The target was a DUF2442 domain-containing protein from Actinomycetota.

Target sequence: MTDLHPIVDVVAVRVLSRYIIEVTFADDEVKVIDLEPVLWGEAFAPLVADYELFKAVRVDPDAGTIVWPNGADISPRMLHEKGRPAVPHRHHSTT

Starting minibinder: MSEEEFENKSAKEMYHMIAKEYGVSYSTVLITIREVYLENGGKEPSYSELRKRLIEKIIKKLQ

In silico complex, binder last:
């Protein structure tokens, strides 16, 4: 019955270049993702056409993901799955 | 559409061509974009800055 879990909530976002963002997840993982392949359809068309609107992305903490002023959003799981780790993997085990 | 508009709207295509040109993965290009961005004080990297950094990575790998 305990099925809370984990967690791909996005806690920070930064626009690096057109379509390219850095996202930080609740477990402190940082990823870089190219959003261009997912920016199709009426909700996303303004983001392709207007870089200032694209850059206005923010984290919606209630949704745990990024949202744009026009109401478009992207699932945090998709961001986590498509993103590439931006910080070297750290394997620290106590010995 | 104009060449300028095409270039702006095809940034992914340009980065994909860069990955192919330098024989690196697309993920490597994306990570390098972040590196240059952070080194430039939070500014979007130019193509020539990105290219220079990729060349540096390749040269370092060959040593």
């Amino acid at each position: 019955m305990t099925d809370l879990h984990p967690i791909v909530d996005v806690v920070a976002v930064r626009v690096l270049s057109r379509y390219i963002i850095e996202v930080t997840f609740a477990d402190d993982e940082v990823k870089v993702i190219d959003l261009e392949p997912v920016l199709w359809g009426e909700a996303f068309a303004p983001l392709v056409a207007d870089y200032e609107l694209f850059k206005a992305v923010r984290v919606d903490p209630d949704a745990g993901t990024i949202v744009w002023p026009n109401g478009a959003d992207i699932s945090p799981r998709m961001l986590h799955e498509k993103g590439r780790p931006a910080v070297p993997h750290r394997h620290h085990s106590t010995t | 559409m104009s060449e300028e508009e095409f270039e702006n709207k095809s940034a992914k295509e340009m980065y994909h061509m860069i990955a192919k040109e330098y024989g690196v993965s697309y993920s490597t290009v994306l990570i390098t974009i972040r590196e240059v961005y952070l080194e430039n004080g939070g500014k979007e990297p130019s193509y020539s800055e990105l290219r220079k950094r990729l060349i540096e990575k390749i040269i370092k790998k060959l040593q």

All structures and outcomes here were computed, not measured.

## Design 1: Lys9 and Tyr26

Binder lysine 9 was changed to glutamate and tyrosine 26 to glutamate. Lys9 had grazed target Tyr19 and Glu36, while Tyr26 had packed against and hydrogen-bonded to target Asp34. Predicted engagement of the target waned. No reliable pose emerged; both new carboxylates may have been repelled by the target's acids.

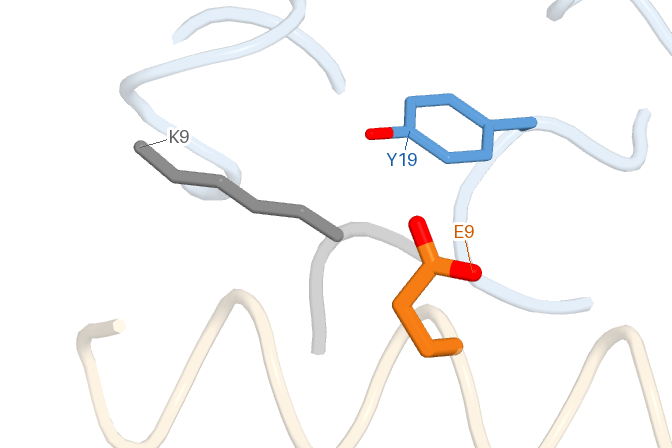
Lysine 9 to glutamate, overlaid on the earlier pose near target Tyr19, with the old side chain gray, the new one orange and target residues blue. Each close-up shows one of several predicted models, with close polar atoms joined by dashes; the discussion ignores those that don't recur across predictions.

## Design 2: Ala11 and Leu30

Binder alanine 11, which brushed target Arg18, became glutamate, and leucine 30, which rested on target Ile20 and Asp34, became alanine. Our model estimated that the pair diminished binding. The binder's placement was uncertain, perhaps because alanine left a gap over Ile20.

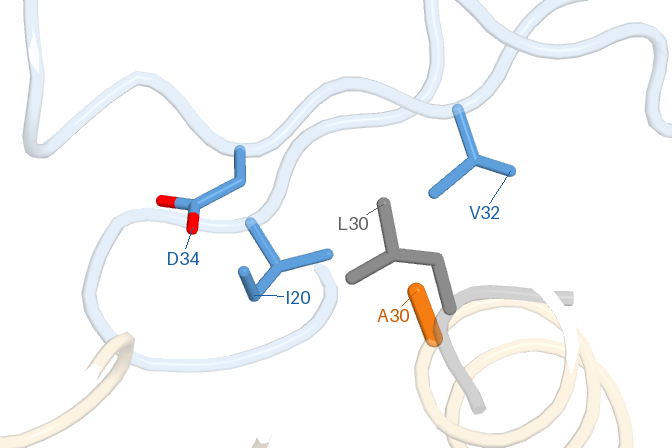
Leucine 30 to alanine, overlaid on the earlier pose, with target Ile20, Val32 and Asp34.

## Design 3: Lys12 and Arg34

Binder lysine 12 became tryptophan and arginine 34 became valine. Lys12 had leaned on target Glu36; Arg34 had lain across target Leu16, Glu22, Val32 and Ala86, forming a salt bridge with Glu22. Predicted affinity decreased relative to the running best. Without a dependable pose, neither mutation could be singled out.

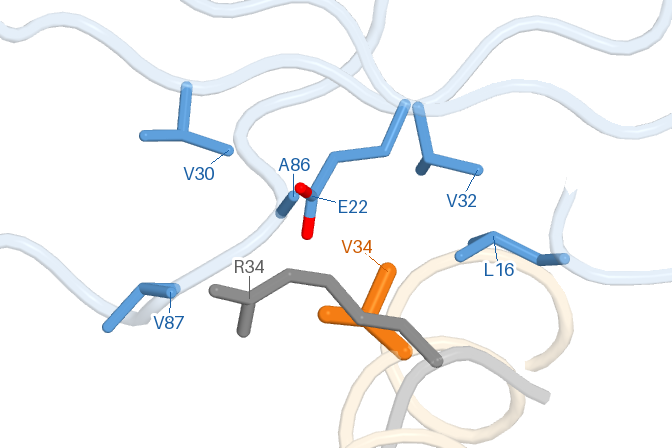
Arginine 34 to valine, with target Leu16, Glu22, Val32 and Ala86.

## Design 4: Tyr26 and Leu30

Binder tyrosine 26 became histidine and leucine 30 became tyrosine. Both had touched target Asp34, and Leu30 also Ile20. The variant's computed affinity decreased, and its docking was unresolved. Histidine may have fallen short of Asp34, or tyrosine may have fitted the leucine's space poorly.

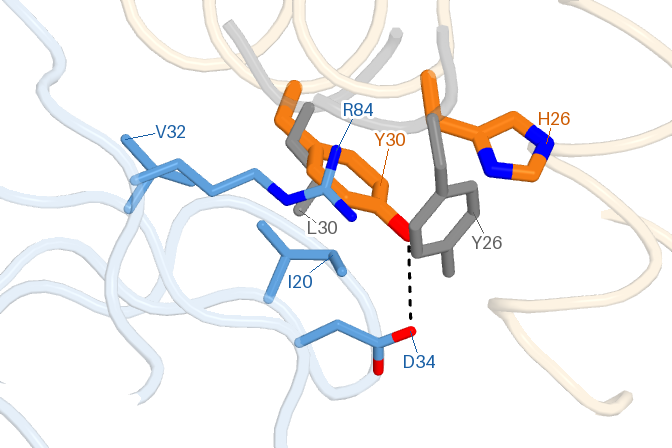
Leucine 30 to tyrosine and tyrosine 26 to histidine, with target Ile20, Val32, Asp34 and Arg84.

## Design 5: Leu30 and Ile33

Binder leucine 30, over target Ile20 and Asp34, became glutamine; isoleucine 33, lightly touching target Leu16, Ser17 and Ile20, became histidine. The variant was expected to bind more weakly than the running best. No trustworthy complex resulted, and polar groups plausibly suited this largely hydrophobic patch badly.

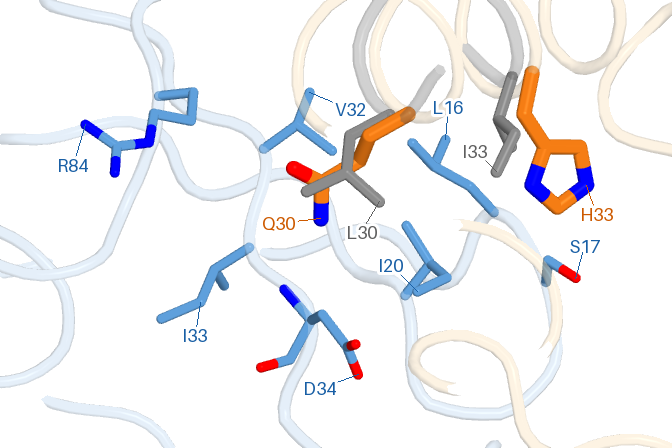
Leucine 30 to glutamine and isoleucine 33 to histidine, overlaid on the earlier pose, with target Leu16, Ile20 and Asp34.

## Design 6: Arg34

Binder arginine 34, partner of target Glu22 and cover for Leu16, Val32 and Ala86, became asparagine. Modelled engagement waned, and the binding mode was unclear. Short, polar asparagine perhaps sat badly among the hydrophobic groups that arginine's long stem had crossed.

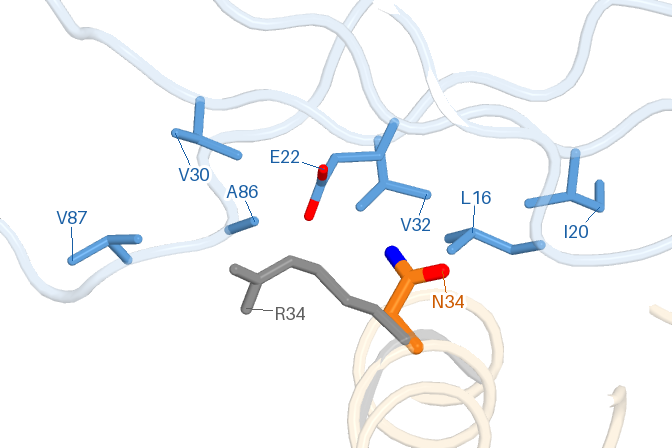
Arginine 34 to asparagine, overlaid on the earlier pose, with target Leu16, Glu22, Val32 and Ala86.

## Design 7: Glu44

Glutamate 44, in a binder loop, became histidine. It had contacted target Ser17 and Tyr51, with a hydrogen bond to the latter. Our model estimated that this diminished binding. It could not place the variant reliably; a ring probably could not reproduce glutamate's fit against Tyr51.

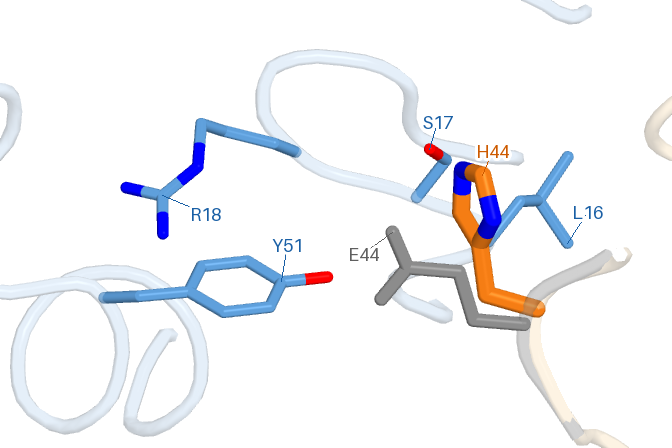
Glutamate 44 to histidine, overlaid on the earlier pose, with target Ser17 and Tyr51.

## Design 8: Arg34 and Tyr37

Binder arginine 34 became alanine and tyrosine 37 became phenylalanine. Both had touched target Leu16, and Arg34 also Glu22, Val32 and Ala86. Predicted affinity roughly matched the running best, which was retained.

Phe37 stayed on Leu16, while Ala34 only skimmed the target. The pose shifted: binder Lys12 gained a salt bridge to target Asp34, and binder Glu44 lost its hydrogen bond to target Tyr51. The Glu22 salt bridge was thus dispensable here, so its loss alone seemed insufficient to explain designs 3 and 6.

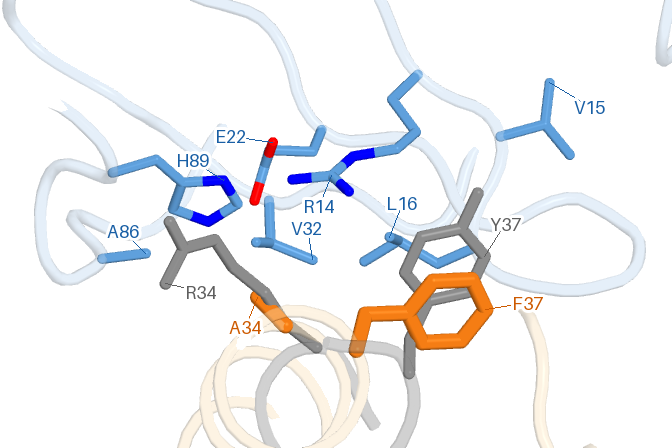
Arginine 34 to alanine and tyrosine 37 to phenylalanine, with target Leu16, Glu22 and Val32.

## Design 9: Ile31

Binder isoleucine 31, seated against target Val32 and Ala86, became lysine. The variant's predicted affinity decreased, and no convincing pose was found. A positive charge was probably unwelcome on this nonpolar surface near target Arg84.

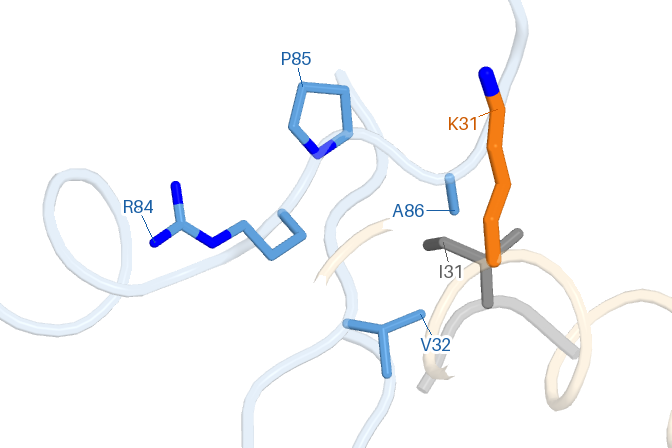
Isoleucine 31 to lysine, overlaid on the earlier pose, with target Val32, Arg84 and Ala86.

## Design 10: Asn8 and Ile33

Binder asparagine 8 became glutamine and isoleucine 33 became arginine. Asn8 had grazed target Arg18 and Tyr19, and Ile33 target Leu16, Ser17 and Ile20. Weaker binding than the running best was expected. The geometry was uncertain, although a polar group at 33 was again a possible cause.

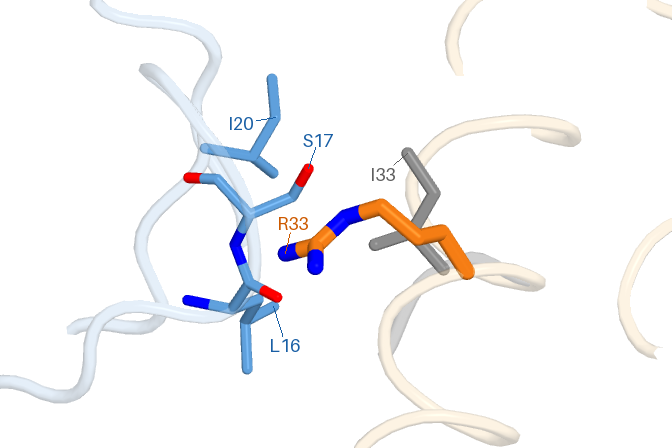
Isoleucine 33 to arginine, overlaid on the earlier pose, with target Leu16, Ser17 and Ile20.

## Design 11: Tyr15

Binder tyrosine 15, hydrogen-bonded to target Ser17, became phenylalanine. Predicted engagement intensified greatly, and this became the running best.

Phe15 lightly touched target Ser17 and Ile20. Binder Lys12 gained a salt bridge to target Asp34, although binder Arg34 came close to the like-charged target Arg14. Burying a hydroxyl costs its interactions with water, and the hydrogen bond to Ser17 may not have repaid that cost.

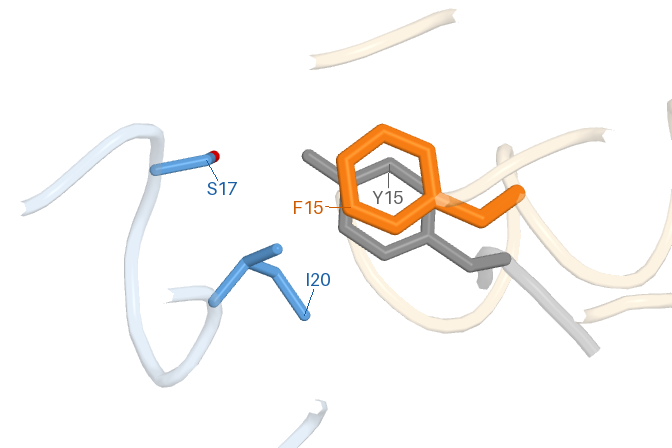
Tyrosine 15 to phenylalanine, with target Ser17 and Ile20.

## Design 12: Tyr26 and Glu44

Binder tyrosine 26 and glutamate 44, hydrogen-bonded to target Asp34 and Tyr51 respectively, each became lysine. Our model estimated that this sharply diminished binding, and it offered no firm pose. Lysine could in principle have paired with Asp34, but presumably could not replace the ring's packing at 26 or the carboxylate at 44.

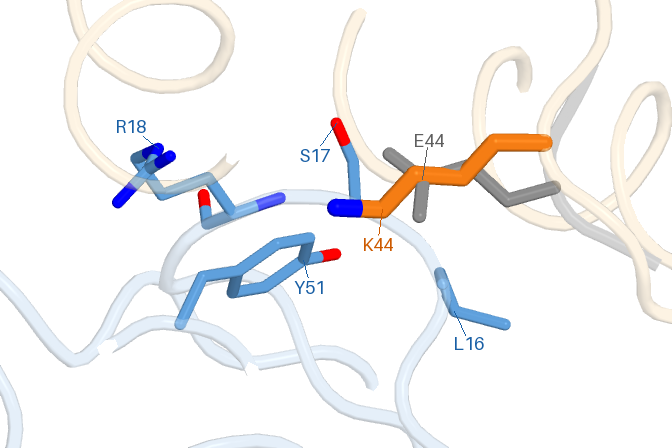
Glutamate 44 to lysine, overlaid on the earlier pose, with target Ser17, Arg18 and Tyr51.

## Design 13: Ala11 and His16

Binder alanine 11 became tyrosine and histidine 16 became glutamine. Neither had held a lasting target contact. Predicted affinity increased greatly relative to the running best, and both mutations were carried forward.

Tyr11 settled against target Arg18, while Gln16 made no consistent contact. Binder Glu4 gained a salt bridge to Arg18 and contact with target Ala49, and binder Glu7 also met Arg18. Aromatic rings pair well with arginine, making Tyr11 a plausible contributor, though this design did not separate the two mutations.

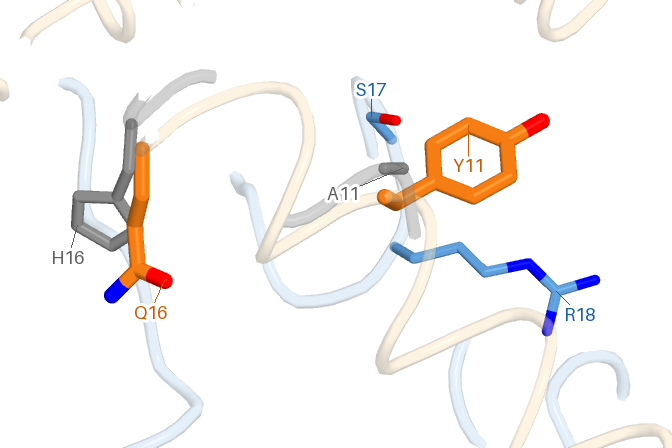
Alanine 11 to tyrosine and histidine 16 to glutamine, with target Ser17 and Arg18.

## Design 14: Glu44 and Leu50

Binder glutamate 44 became aspartate and leucine 50 became phenylalanine. Glu44 had packed against target Leu16 and Tyr51, hydrogen-bonding to the latter; Leu50 had brushed target Ser17. The variant's modelled affinity decreased. Asp44 kept the hydrogen bond but lost the packing, which may have outweighed Phe50's closer contact with Ser17 and new contacts from binder Asn8 and Lys12.

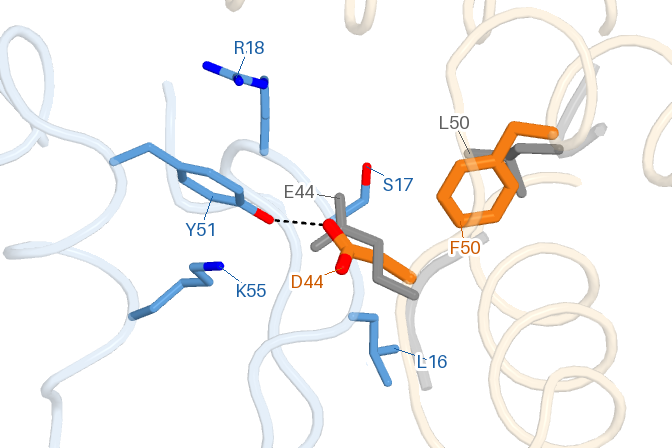
Glutamate 44 to aspartate and leucine 50 to phenylalanine, with target Leu16, Ser17 and Tyr51.

## Design 15: Asn8 and Tyr37

Binder asparagine 8 became aspartate and tyrosine 37 became histidine. Asn8 had touched target Tyr19 and hydrogen-bonded to Arg18 and the Val48 backbone; Tyr37 had rested on target Arg14 and Leu16. Much weaker binding than the running best was expected.

His37 kept its packing and added a hydrogen bond to the target Val15 backbone. Asp8 disengaged, and binder Glu4 and Glu7 lost Arg18. Aspartate cannot donate a hydrogen bond as asparagine does, which may have unsettled this network.

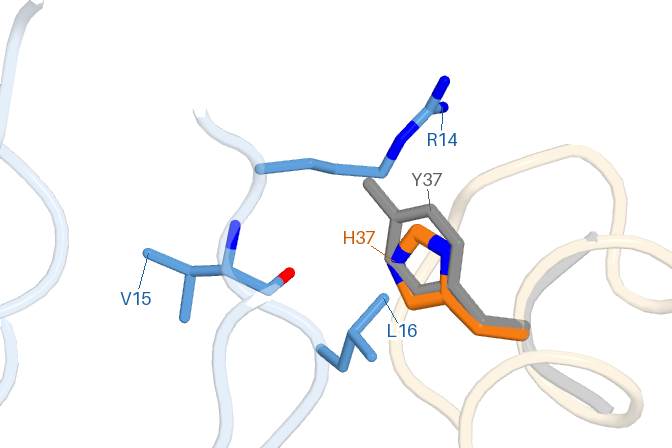
Tyrosine 37 to histidine, with target Arg14, Val15 and Leu16.

## Design 16: Ile31 and Leu38

Binder isoleucine 31, now only grazing target Pro85 and Ala86, became tryptophan; leucine 38, at the edge of target Arg14, became glutamate. Computed engagement waned.

Trp31 spread over target Val30, Lys31, Val32, Pro85 and Ala86 and hydrogen-bonded to the Arg84 backbone. Glu38 paired with Arg14 but approached target Glu22. Binder Ser27 lost its hydrogen bond to Arg84, and binder Ile33 and Arg34 lost some packing, so the new contacts seemingly came at the expense of existing ones.

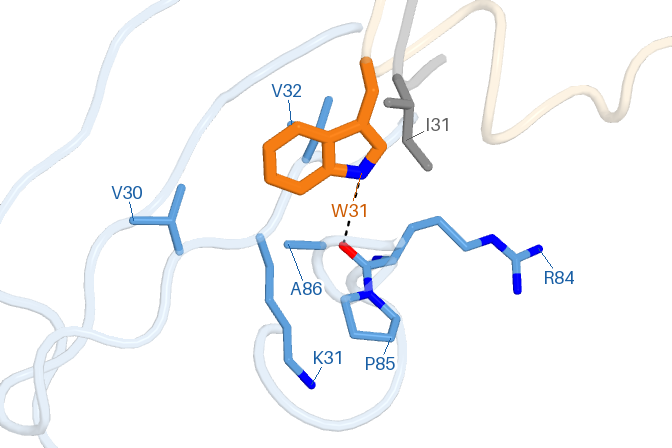
Isoleucine 31 to tryptophan, with target Val30, Val32, Arg84 and Ala86.

## Design 17: Glu4 and Ser48

Binder glutamate 4 and serine 48 each became aspartate. Glu4 had formed a salt bridge with target Arg18, touched Ala49 and Tyr51, and hydrogen-bonded to the Tyr51 backbone; Ser48 had no regular partner. Our model estimated that the pair boosted binding, and it became the running best.

Asp4 kept the salt bridge and hydrogen bond and added a backbone hydrogen bond with Arg18, despite lying against the like-charged target Asp50. Binder Ser2 and Glu5 gained contacts with target Ala49. The shorter acid may have drawn the first helix closer, though Asp48, still without a partner, could have contributed indirectly.

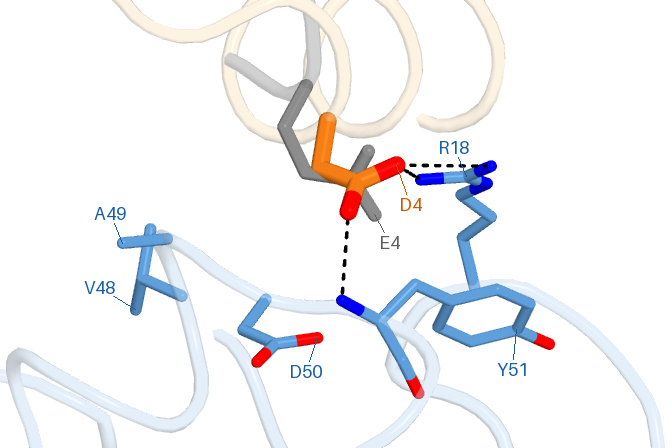
Glutamate 4 to aspartate, with target Arg18, Ala49, Asp50 and Tyr51.

## Design 18: Tyr11

Binder tyrosine 11, lying against target Arg18, became glutamine. Predicted affinity decreased steeply relative to the running best. Gln11 hydrogen-bonded to target Ser17 and the Arg18 backbone, but binder Asp4 lost its bonds to Arg18, and binder Ser2 its bond to target Ala49. The ring had probably held Arg18 in position for its other partners.

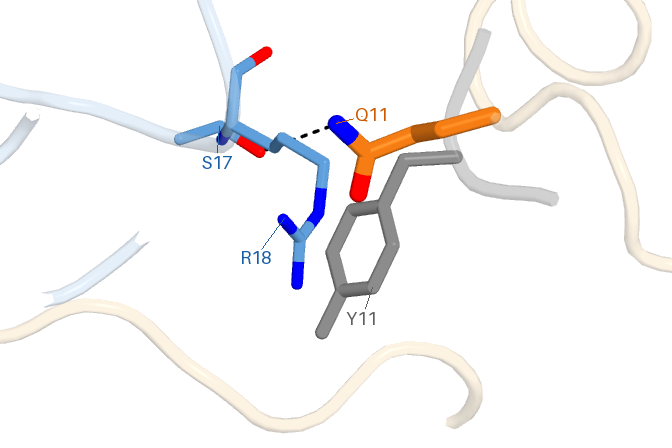
Tyrosine 11 to glutamine, with target Ser17 and Arg18.

## Design 19: Glu44

Binder glutamate 44, touching target Leu16, Ser17 and Tyr51, became aspartate, this time alone. The variant's predicted affinity decreased markedly. Only its hydrogen bond to Tyr51 survived, and binder Asp4 lost its salt bridge to target Arg18. With the charge unchanged, glutamate's extra length seemed to be what mattered.

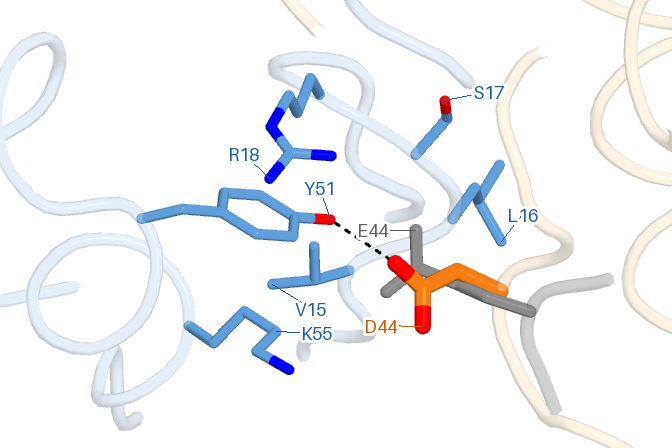
Glutamate 44 to aspartate, with target Leu16, Ser17, Arg18 and Tyr51.

## What the predictions favored

Design 17 was the overall best, with a confidently modelled interface and far stronger predicted binding than the start. It carried Asp4, Tyr11, Phe15, Gln16 and Asp48.

Final minibinder: MSEDEFENKSYKEMFQMIAKEYGVSYSTVLITIREVYLENGGKEPSYDELRKRLIEKIIKKLQ

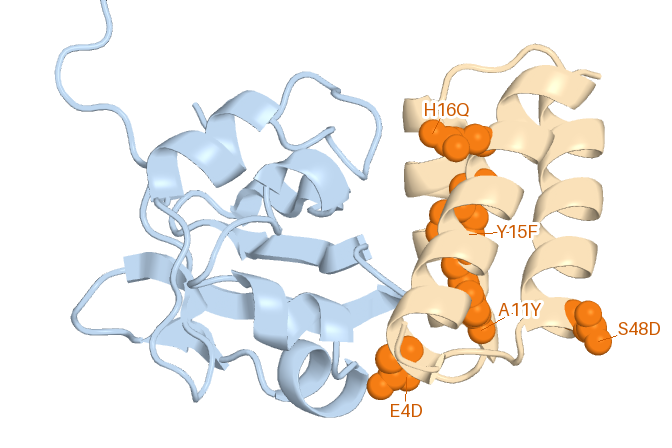
The final complex, with the target pale blue, the binder pale orange and the mutated side chains as orange spheres.

The predictions favored surrounding target Arg18 with an aromatic ring at binder position 11, a short acid at 4 and a neutral amide at 8. Near target Ile20 they preferred phenylalanine to tyrosine at 15, and nonpolar Leu30 and Ile33 were retained. Binder Tyr26 and Lys12 supplied a hydrogen bond and a salt bridge to target Asp34, while position 44 needed glutamate's full reach across target Leu16, Ser17 and Tyr51. Binder Arg34 and Tyr37 covered Leu16, although alanine and phenylalanine together were tolerated there. Evidence for positions 4, 8, 12, 26, 30, 33 and 37 came only from paired mutations.

The predictions argued against polar or charged groups on the hydrophobic patches facing binder positions 30, 31 and 33, against asparagine at 34, against shortening Glu44, and against giving up the ring at 11 for extra hydrogen bonds.